Edits to an antibody Fv against a bacterial cold-shock domain

The target is a bacterial cold-shock DNA-binding domain protein, a member of a family known for binding single-stranded nucleic acids. Its site is a patch of aromatic side chains displayed on β-strands and bordered by charged residues, many of them in loops.

Target sequence: MATGTIKWFNDAKGFGFITPDDESGDVFVHYSNIVGQSGRRTLLEGERVEYEAIEGPKGLQAMNVARAA

Starting binder, an antibody Fv: VH: QVQLVQSGAEVKKPGASVKVSCKASGYTFTTSLMHWVRQAPGQGLEWVGWIFPGYDDTFYAQKFRGRVTMTRDTSISTAYMELSRLRSDDTAVYYCARPGRGTSFFVLHYWGRGTLVTVSS VL: QAVLTQPPSVSGAPGQRVTISCTGSSSNIRAGSDFHWYQQLPGTAPKLLIYGNNKRPSGVPDRFSGSKSGTSASLAITGLQAEDEADYYCQSWERNSPSFVFGGGTQLTVL

Co-folded model of the target and the binder:
Amino acid sequence: MATGTIKWFNDAKGFGFITPDDESGDVFVHYSNIVGQSGRRTLLEGERVEYEAIEGPKGLQAMNVARAA
Amino acid sequence: QVQLVQSGAEVKKPGASVKVSCKASGYTFTTSLMHWVRQAPGQGLEWVGWIFPGYDDTFYAQKFRGRVTMTRDTSISTAYMELSRLRSDDTAVYYCARPGRGTSFFVLHYWGRGTLVTVSS
Amino acid sequence: QAVLTQPPSVSGAPGQRVTISCTGSSSNIRAGSDFHWYQQLPGTAPKLLIYGNNKRPSGVPDRFSGSKSGTSASLAITGLQAEDEADYYCQSWERNSPSFVFGGGTQLTVL
Repeated sequence: MATGTIKWFNDAKGFGFITPDDESGDVFVHYSNIVGQSGRRTLLEGERVEYEAIEGPKGLQAMNVARAA
Repeated sequence: QVQLVQSGAEVKKPGASVKVSCKASGYTFTTSLMHWVRQAPGQGLEWVGWIFPGYDDTFYAQKFRGRVTMTRDTSISTAYMELSRLRSDDTAVYYCARPGRGTSFFVLHYWGRGTLVTVSS
Repeated sequence: QAVLTQPPSVSGAPGQRVTISCTGSSSNIRAGSDFHWYQQLPGTAPKLLIYGNNKRPSGVPDRFSGSKSGTSASLAITGLQAEDEADYYCQSWERNSPSFVFGGGTQLTVL
């Protein structure tokens, strides 16, 4: 379980970037990996999140991304 | 190690298009952004846009929207930037650049040597 | 109005300290944005000098240092050497956009 801040998120394209708290390098987030929301899944720049970083063939991706309180 | 090898210099007339290539090696091409930055003679650096090769997603600086297209061919680890309806003030060196491992996607650690594009009648 | 403003030129003698400013505004640069610096020697591609406000990539000597204050940044060069004569660009990213913003550049002359 990692924590970070939304660097940017594009609602129209459905993706964005997380800046990890541990400064390990930006992590890609796709809207389909956002949890805890009904309807349109989106995030806001500067929003705090919890997530799981998973290494995949396209690099690090954020899974189970949820707003932190 | 990481290398970005760009295509050779181009001379174009106003109204034409140019397509510059950037062949990447020494890392997994699909895992990070590729940025394009230009520099007119005697001028500063100007960001053109980025492509995320793994997702074929692009984002262009507002100045270039409608005239620039960024593409890639993942089978040969090559990114492309095409600029259309060229004007004389598009004369510049065009660089590809990318982030380093474990850094922000918006830090340009590795740079190509640049491709001079000259637009003259 | 420029998003990131740098002095057009600075100068110093060998061995001296110089600083190069990079002034942003809260209307264009979000709070918490990181600043990065590039050195461009004549006839070459830019080279990353400082990232994440104050971090040096491998191979950059510790006489180069960076700092940030709000939406502005500063590059300091101590022990100035003739080979430091180059153009220096600050870079950040624009508020509400994943776009890059470069400062206008600063020409450093070593007297």

Numbering is sequential along each chain and follows no antibody scheme. Binder residues are labelled heavy or light. All structures and binding effects described here are computed, not measured.

In the starting model, heavy W50, F52, Y55 and D57 of CDR-H2 together cover target F15, F17 and F28, while heavy F105 and F106 of CDR-H3 also meet target F17. The light chain reaches target K7, W8 and E45. Each design is made from the best one so far, called the parent, and is compared with it.

The heavy F106→V form of the binder is predicted to grip the target less tightly. In the parent, this CDR-H3 phenylalanine rests against target K7 and F17. Valine is also hydrophobic, but probably too short to span a lysine stem and an aromatic ring. The variant yields no reliable model of the complex, so that explanation is an inference. The edit is dropped.

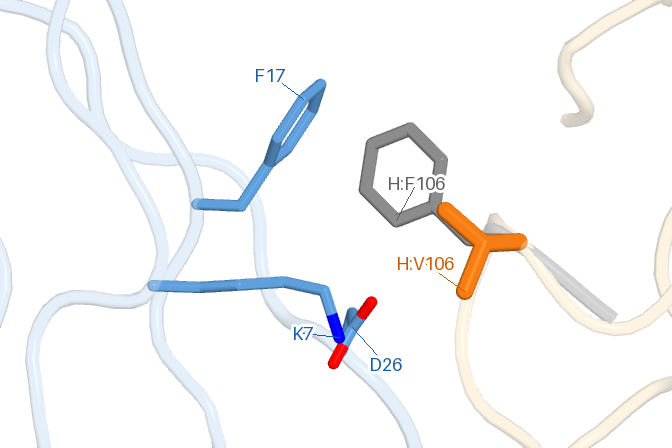
Heavy F106→V is laid onto the parent's pose near target K7, F17 and D26, with the old side chain gray, the new one orange and target residues blue, as in all close-ups. The close-ups each come from a single predicted structure, whose polar contacts are dashed; the text goes by what most predictions agree on, which may be fewer bonds.

Introduced into this binder, heavy G102→L is a predicted setback for binding. The CDR-H3 glycine only grazes the target loop of E23, S24 and G25. A bulky nonpolar group may be ill suited to these polar surroundings, although the leucine cannot be placed with confidence. The parent stands.

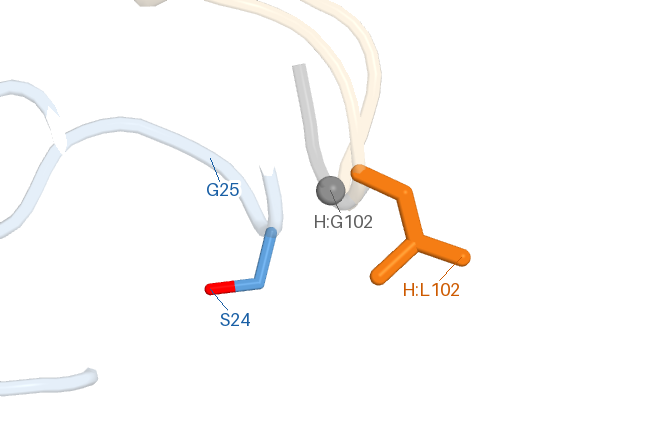
Heavy G102→L is laid onto the parent's pose beside target S24 and G25.

The complex between the target and the heavy G54→N variant is expected to hold less tightly than the parent's. This CDR-H2 glycine makes a hydrogen bond to target K58 through its backbone. Glycine allows turns that are costly for most residues, and a side chain here may disturb or crowd the loop, but the variant's binding geometry is uncertain. Glycine stays.

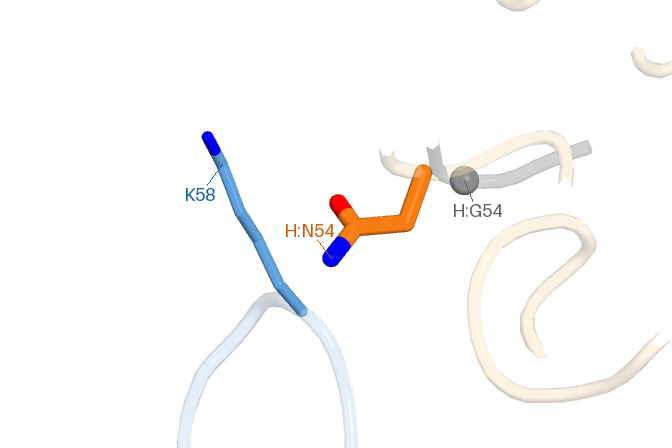
Heavy G54→N is shown with target K58.

The modelled interaction made by the heavy T31→Y variant loses strength against the parent. The compact threonine of CDR-H1 lies against target K58 and G59. With no dependable structure for the variant, it can only be supposed that a tyrosine ring is too large for this close approach between loops. The edit is not kept.

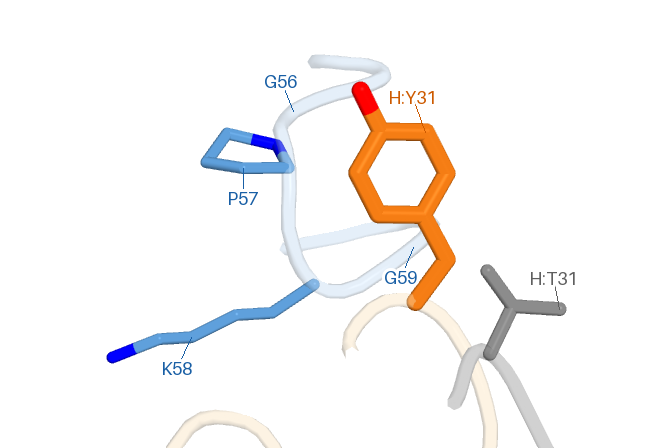
Heavy T31→Y is shown beside target G56, P57, K58 and G59.

With heavy D57→L, predicted affinity is greatly improved over the parent. The CDR-H2 aspartate sits against target F15, whereas leucine touches both target F15 and F28. A carboxylate is costly to strip of water and gains little from a phenyl face, so a hydrocarbon of similar size is plausibly a much better match. Elsewhere, heavy F52 gains contact with target F17 and light W93 trades its packing against target K7 for a hydrogen bond to target E45. Heavy S104 loses its hydrogen bond to target K7. This design becomes the parent.

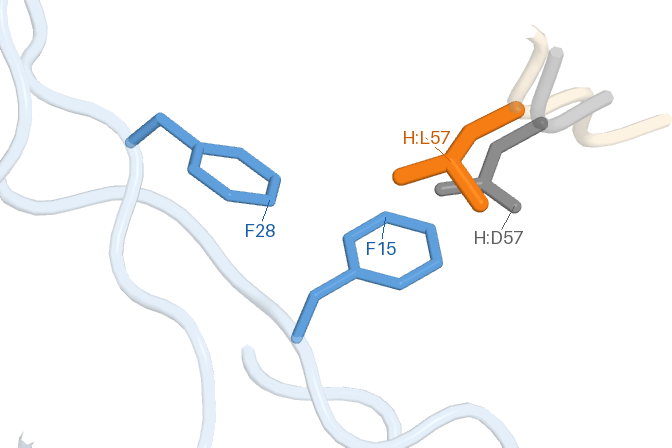
Heavy D57→L is shown with target F15 and F28.

The light W93→R form of the binder is computed to grip the target more tightly. The CDR-L3 tryptophan leans on target W8 and hydrogen-bonds to target E45. Arginine instead forms a salt bridge with that glutamate, lies along target K7 and hydrogen-bonds to its backbone, while the backbone of light N96 gains a hydrogen bond to target E45. These additions appear to outweigh the closeness of the arginine's positive charge to that of target K7. They also come with the loss of several contacts: heavy L33 with target F17, heavy W50 with target W8, and the backbone hydrogen bond from heavy T58 to target K13. The edit is carried forward.

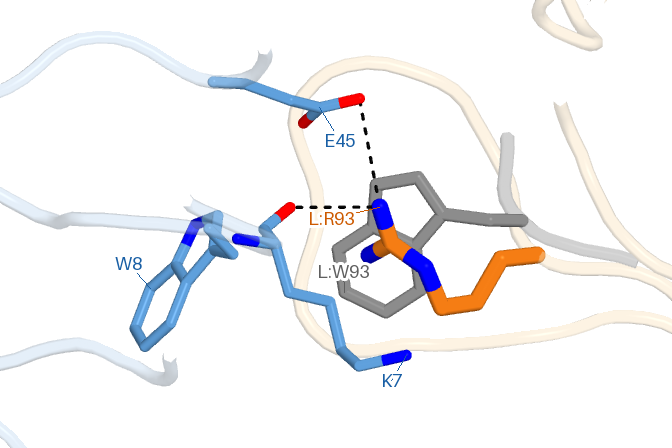
Light W93→R is shown among target K7, W8 and E45.

Introduced into the new parent, heavy Y55→L is a large setback for predicted binding. Leucine touches the same target residues as the CDR-H2 tyrosine, F28 and K58, but the surroundings change. Target K58 loses both its packing with heavy T31 and its hydrogen bond to the heavy G54 backbone, and heavy F52 parts from target F17. The broad, flat ring may brace its neighbours in a way that a branched side chain cannot. Tyrosine is retained.

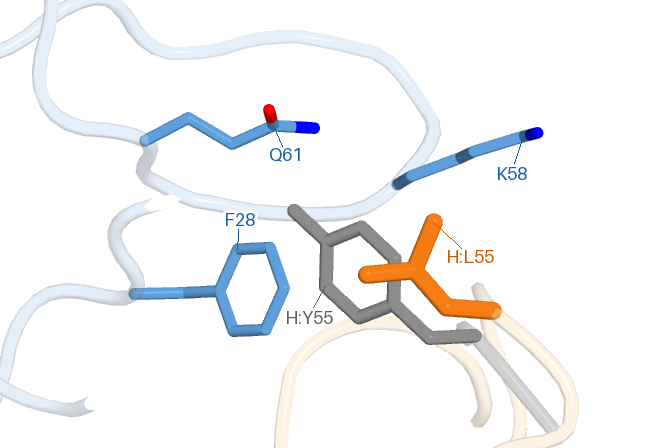
Heavy Y55→L is shown with target F28, K58 and Q61.

The complex between the target and the variant carrying heavy G102→R and light F100→L is predicted to hold more tightly than the parent's. Where glycine merely brushes a target loop, arginine forms a salt bridge with target E55. Heavy T103 gains a backbone-to-backbone hydrogen bond with target D26, heavy F59 settles against target W8 and K13, and the charges of light R93 and target K7 are no longer close. Light position 100 makes no consistent target contact with either side chain. The salt bridge is an attractive explanation, since leucine at heavy 102 could offer nothing like it, but neither edit is tested alone and the credit cannot be divided. Both pass into the parent.

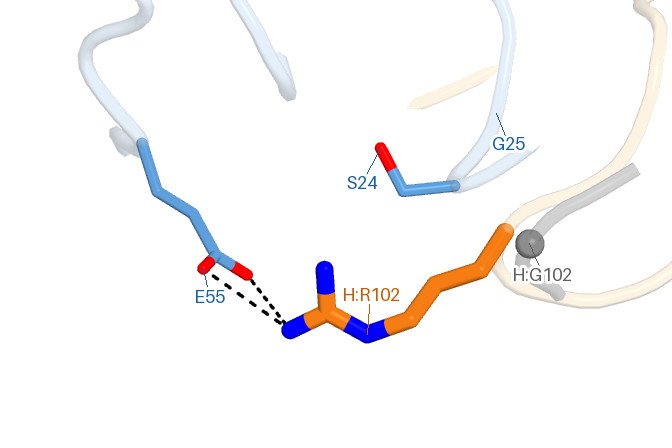
Heavy G102→R is shown with target S24, G25 and E55.

The computed interaction made by the light S97→F variant roughly keeps the strength of the parent. Serine and phenylalanine alike only skim target W8 and E45 from this CDR-L3 position. An aromatic ring near a tryptophan seems to add little unless the two actually pack together. The parent is unchanged.

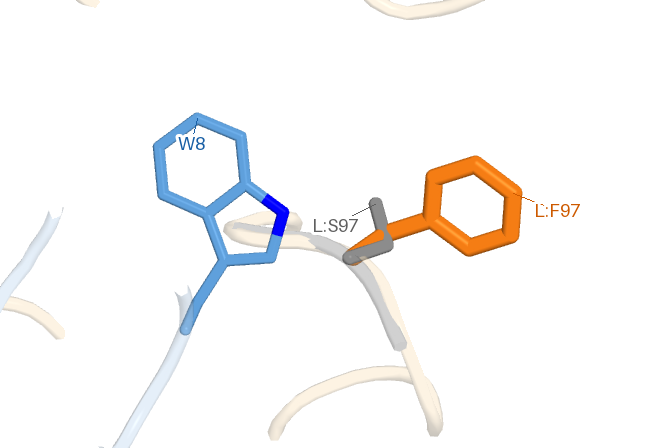
Light S97→F is shown near target W8.

With heavy Y55→D and heavy R102→Y together, predicted affinity is greatly diminished versus the parent. The aspartate still touches target F28 and now forms a salt bridge with target K58. The new tyrosine rests on target S24, and the salt bridge to target E55 is gone. Heavy L33 regains target F17 and heavy S104 hydrogen-bonds to target D26, but heavy T31 loses target K58 and heavy F52 loses target F17. Those same losses follow heavy Y55→L, which suggests that removing the ring contributes, although the two edits cannot be separated here. Neither is kept.

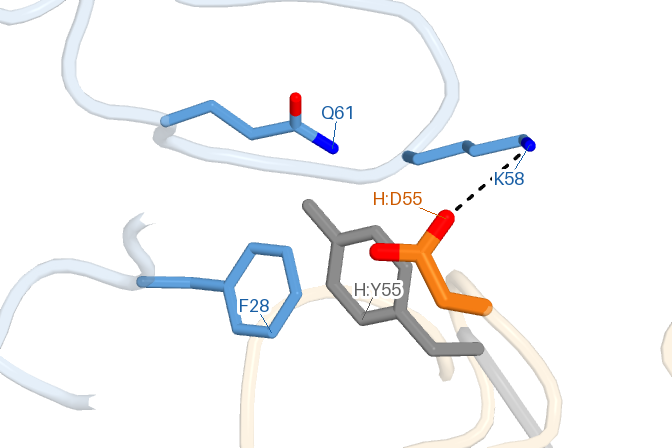
Heavy Y55→D is shown with target F28, K58 and Q61.

The heavy F105→T form of the binder is expected to grip the target far less tightly. Like the CDR-H3 phenylalanine, threonine touches target F17 and D26 and makes a backbone hydrogen bond to the latter. However, heavy T31 and G54 lose their hold on target K58, and heavy T103 loses its bond to target D26, while heavy L33 gains contact with target F17. A small polar residue probably fills the space poorly and lets the wider interface shift. The edit is discarded.

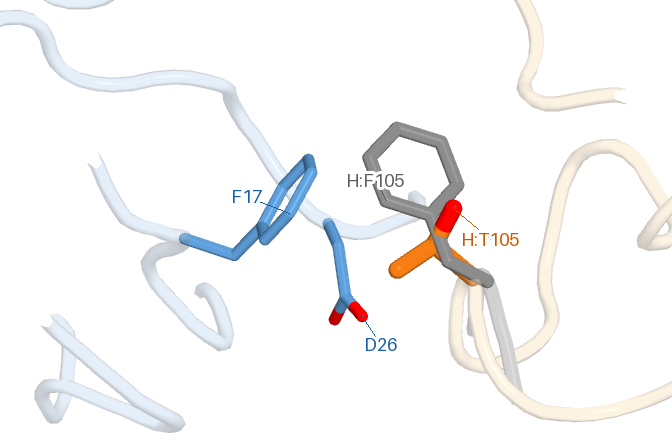
Heavy F105→T is shown with target F17 and D26.

Introduced into this binder, light K55→Y is a roughly neutral change for predicted binding. The CDR-L2 lysine forms a salt bridge with target E23, which tyrosine scarcely reaches. Ion pairs that compete with water often yield little net energy, and this may be such a case. The parent keeps its lysine.

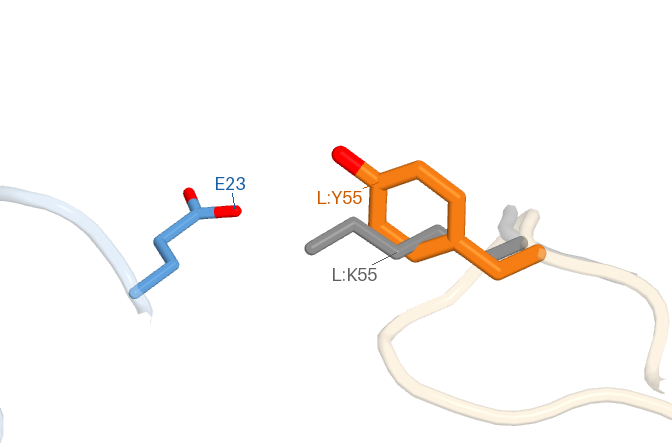
Light K55→Y is shown with target E23.

The complex between the target and the light R30→G variant is modelled to hold about as tightly as the parent's. The CDR-L1 arginine engages target E45 through packing, a salt bridge and a hydrogen bond to its backbone. Glycine keeps none of these, and the only gain is a contact between heavy R102 and target S24. The contacts do not readily explain so small an effect, though light R93 also pairs with target E45 and may make a second arginine redundant. The edit is not adopted.

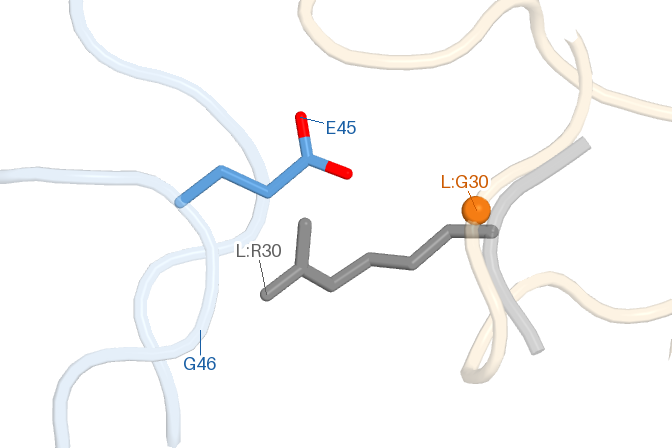
Light R30→G is shown beside target E45 and G46.

The interaction made by the heavy F105→Y variant is predicted to keep about the strength of the parent. Tyrosine reproduces the packing against target F17 and D26 and the backbone hydrogen bond to that aspartate. Set beside the threonine design, this suggests that the position needs the bulk of a ring and is indifferent to an added hydroxyl. Phenylalanine remains.

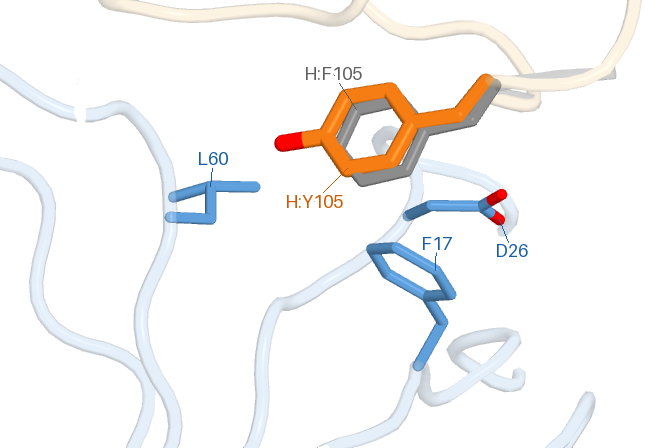
Heavy F105→Y is shown with target F17, D26 and L60.

With light N96→G, computed affinity is essentially retained from the parent. This CDR-L3 residue hydrogen-bonds to target E45 through its backbone, and glycine does the same, so the asparagine side chain appears dispensable. The parent stays as it is.

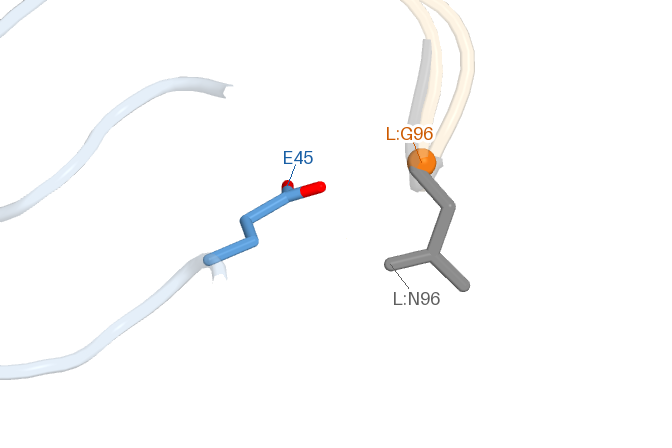
Light N96→G is shown with target E45.

The form of the binder carrying heavy G54→D and light S97→I is predicted to grip the target far less tightly. The aspartate lies against target K58 without forming a salt bridge, and the glycine's backbone hydrogen bond is lost. The isoleucine has only a glancing contact with target W8. Elsewhere, heavy T30 loses a hydrogen bond to the backbone of target P57, heavy T31 leaves target K58, and heavy F59 leaves target W8. The earlier single edits at these positions make the heavy edit the likelier cause, but this design does not isolate it. Both edits are dropped.

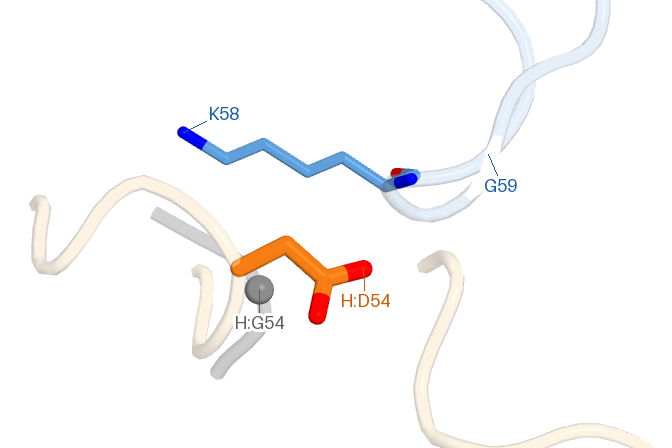
Heavy G54→D is shown beside target K58 and G59.

Introduced into this binder, light D34→E is expected to be a nearly neutral change for binding. Neither acid makes lasting contact with the target from this CDR-L1 position, and the charge is conserved. Heavy R102 picks up a contact with target S24, to no evident benefit. The edit is not carried forward.

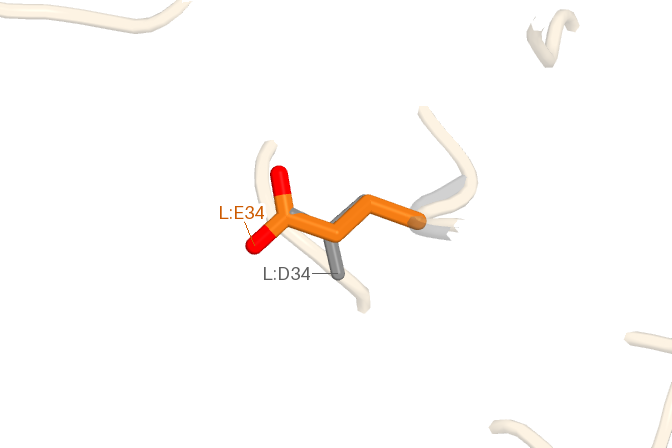
Light D34→E is shown with no target residue close enough to be drawn.

The best design overall carries heavy D57→L, heavy G102→R, light W93→R and light F100→L. It is predicted to bind far better than the starting Fv, and its interface is modelled with confidence.

Its sequence: VH: QVQLVQSGAEVKKPGASVKVSCKASGYTFTTSLMHWVRQAPGQGLEWVGWIFPGYDLTFYAQKFRGRVTMTRDTSISTAYMELSRLRSDDTAVYYCARPGRRTSFFVLHYWGRGTLVTVSS VL: QAVLTQPPSVSGAPGQRVTISCTGSSSNIRAGSDFHWYQQLPGTAPKLLIYGNNKRPSGVPDRFSGSKSGTSASLAITGLQAEDEADYYCQSRERNSPSLVFGGGTQLTVL

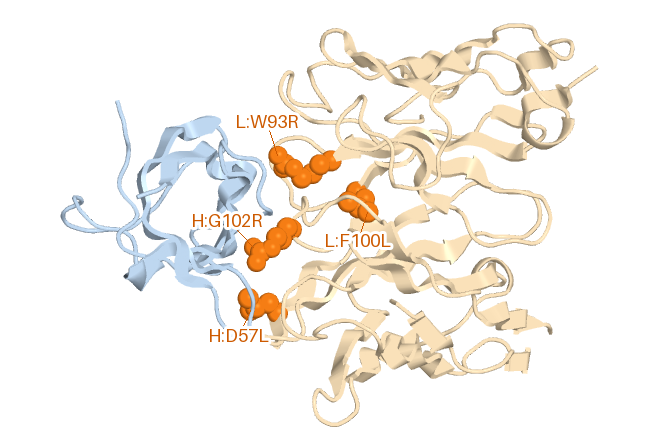
The whole final complex is shown with the target pale blue, the binder pale orange and the side chains that differ from the start as orange spheres.

Against this target, the predictions favor a binder that covers target F15, F17 and F28 with nonpolar side chains of the proper shape. That means leucine rather than aspartate at heavy 57, tyrosine at heavy 55, phenylalanine or tyrosine at heavy 105, and phenylalanine at heavy 106. Heavy W50 and F52 complete this cover in the model, although no edit tests them. Beside the target loop containing K58, the preference is for small residues, with glycine at heavy 54 and threonine at heavy 31.

Around the aromatic patch, the predictions favor arginine at light 93, facing target E45, and arginine at heavy 102, facing target E55, with the caution that the latter's gain is seen only alongside leucine at light 100. Not every salt bridge counts, as those from light 30 and light 55 can each be removed with little predicted effect. Light 34, 96 and 97 also tolerate the single edits tried. What the predictions argue against is replacing the central rings with smaller side chains, setting an acid against the target's phenylalanines, putting leucine at heavy 102, and adding bulk where the heavy chain meets target K58.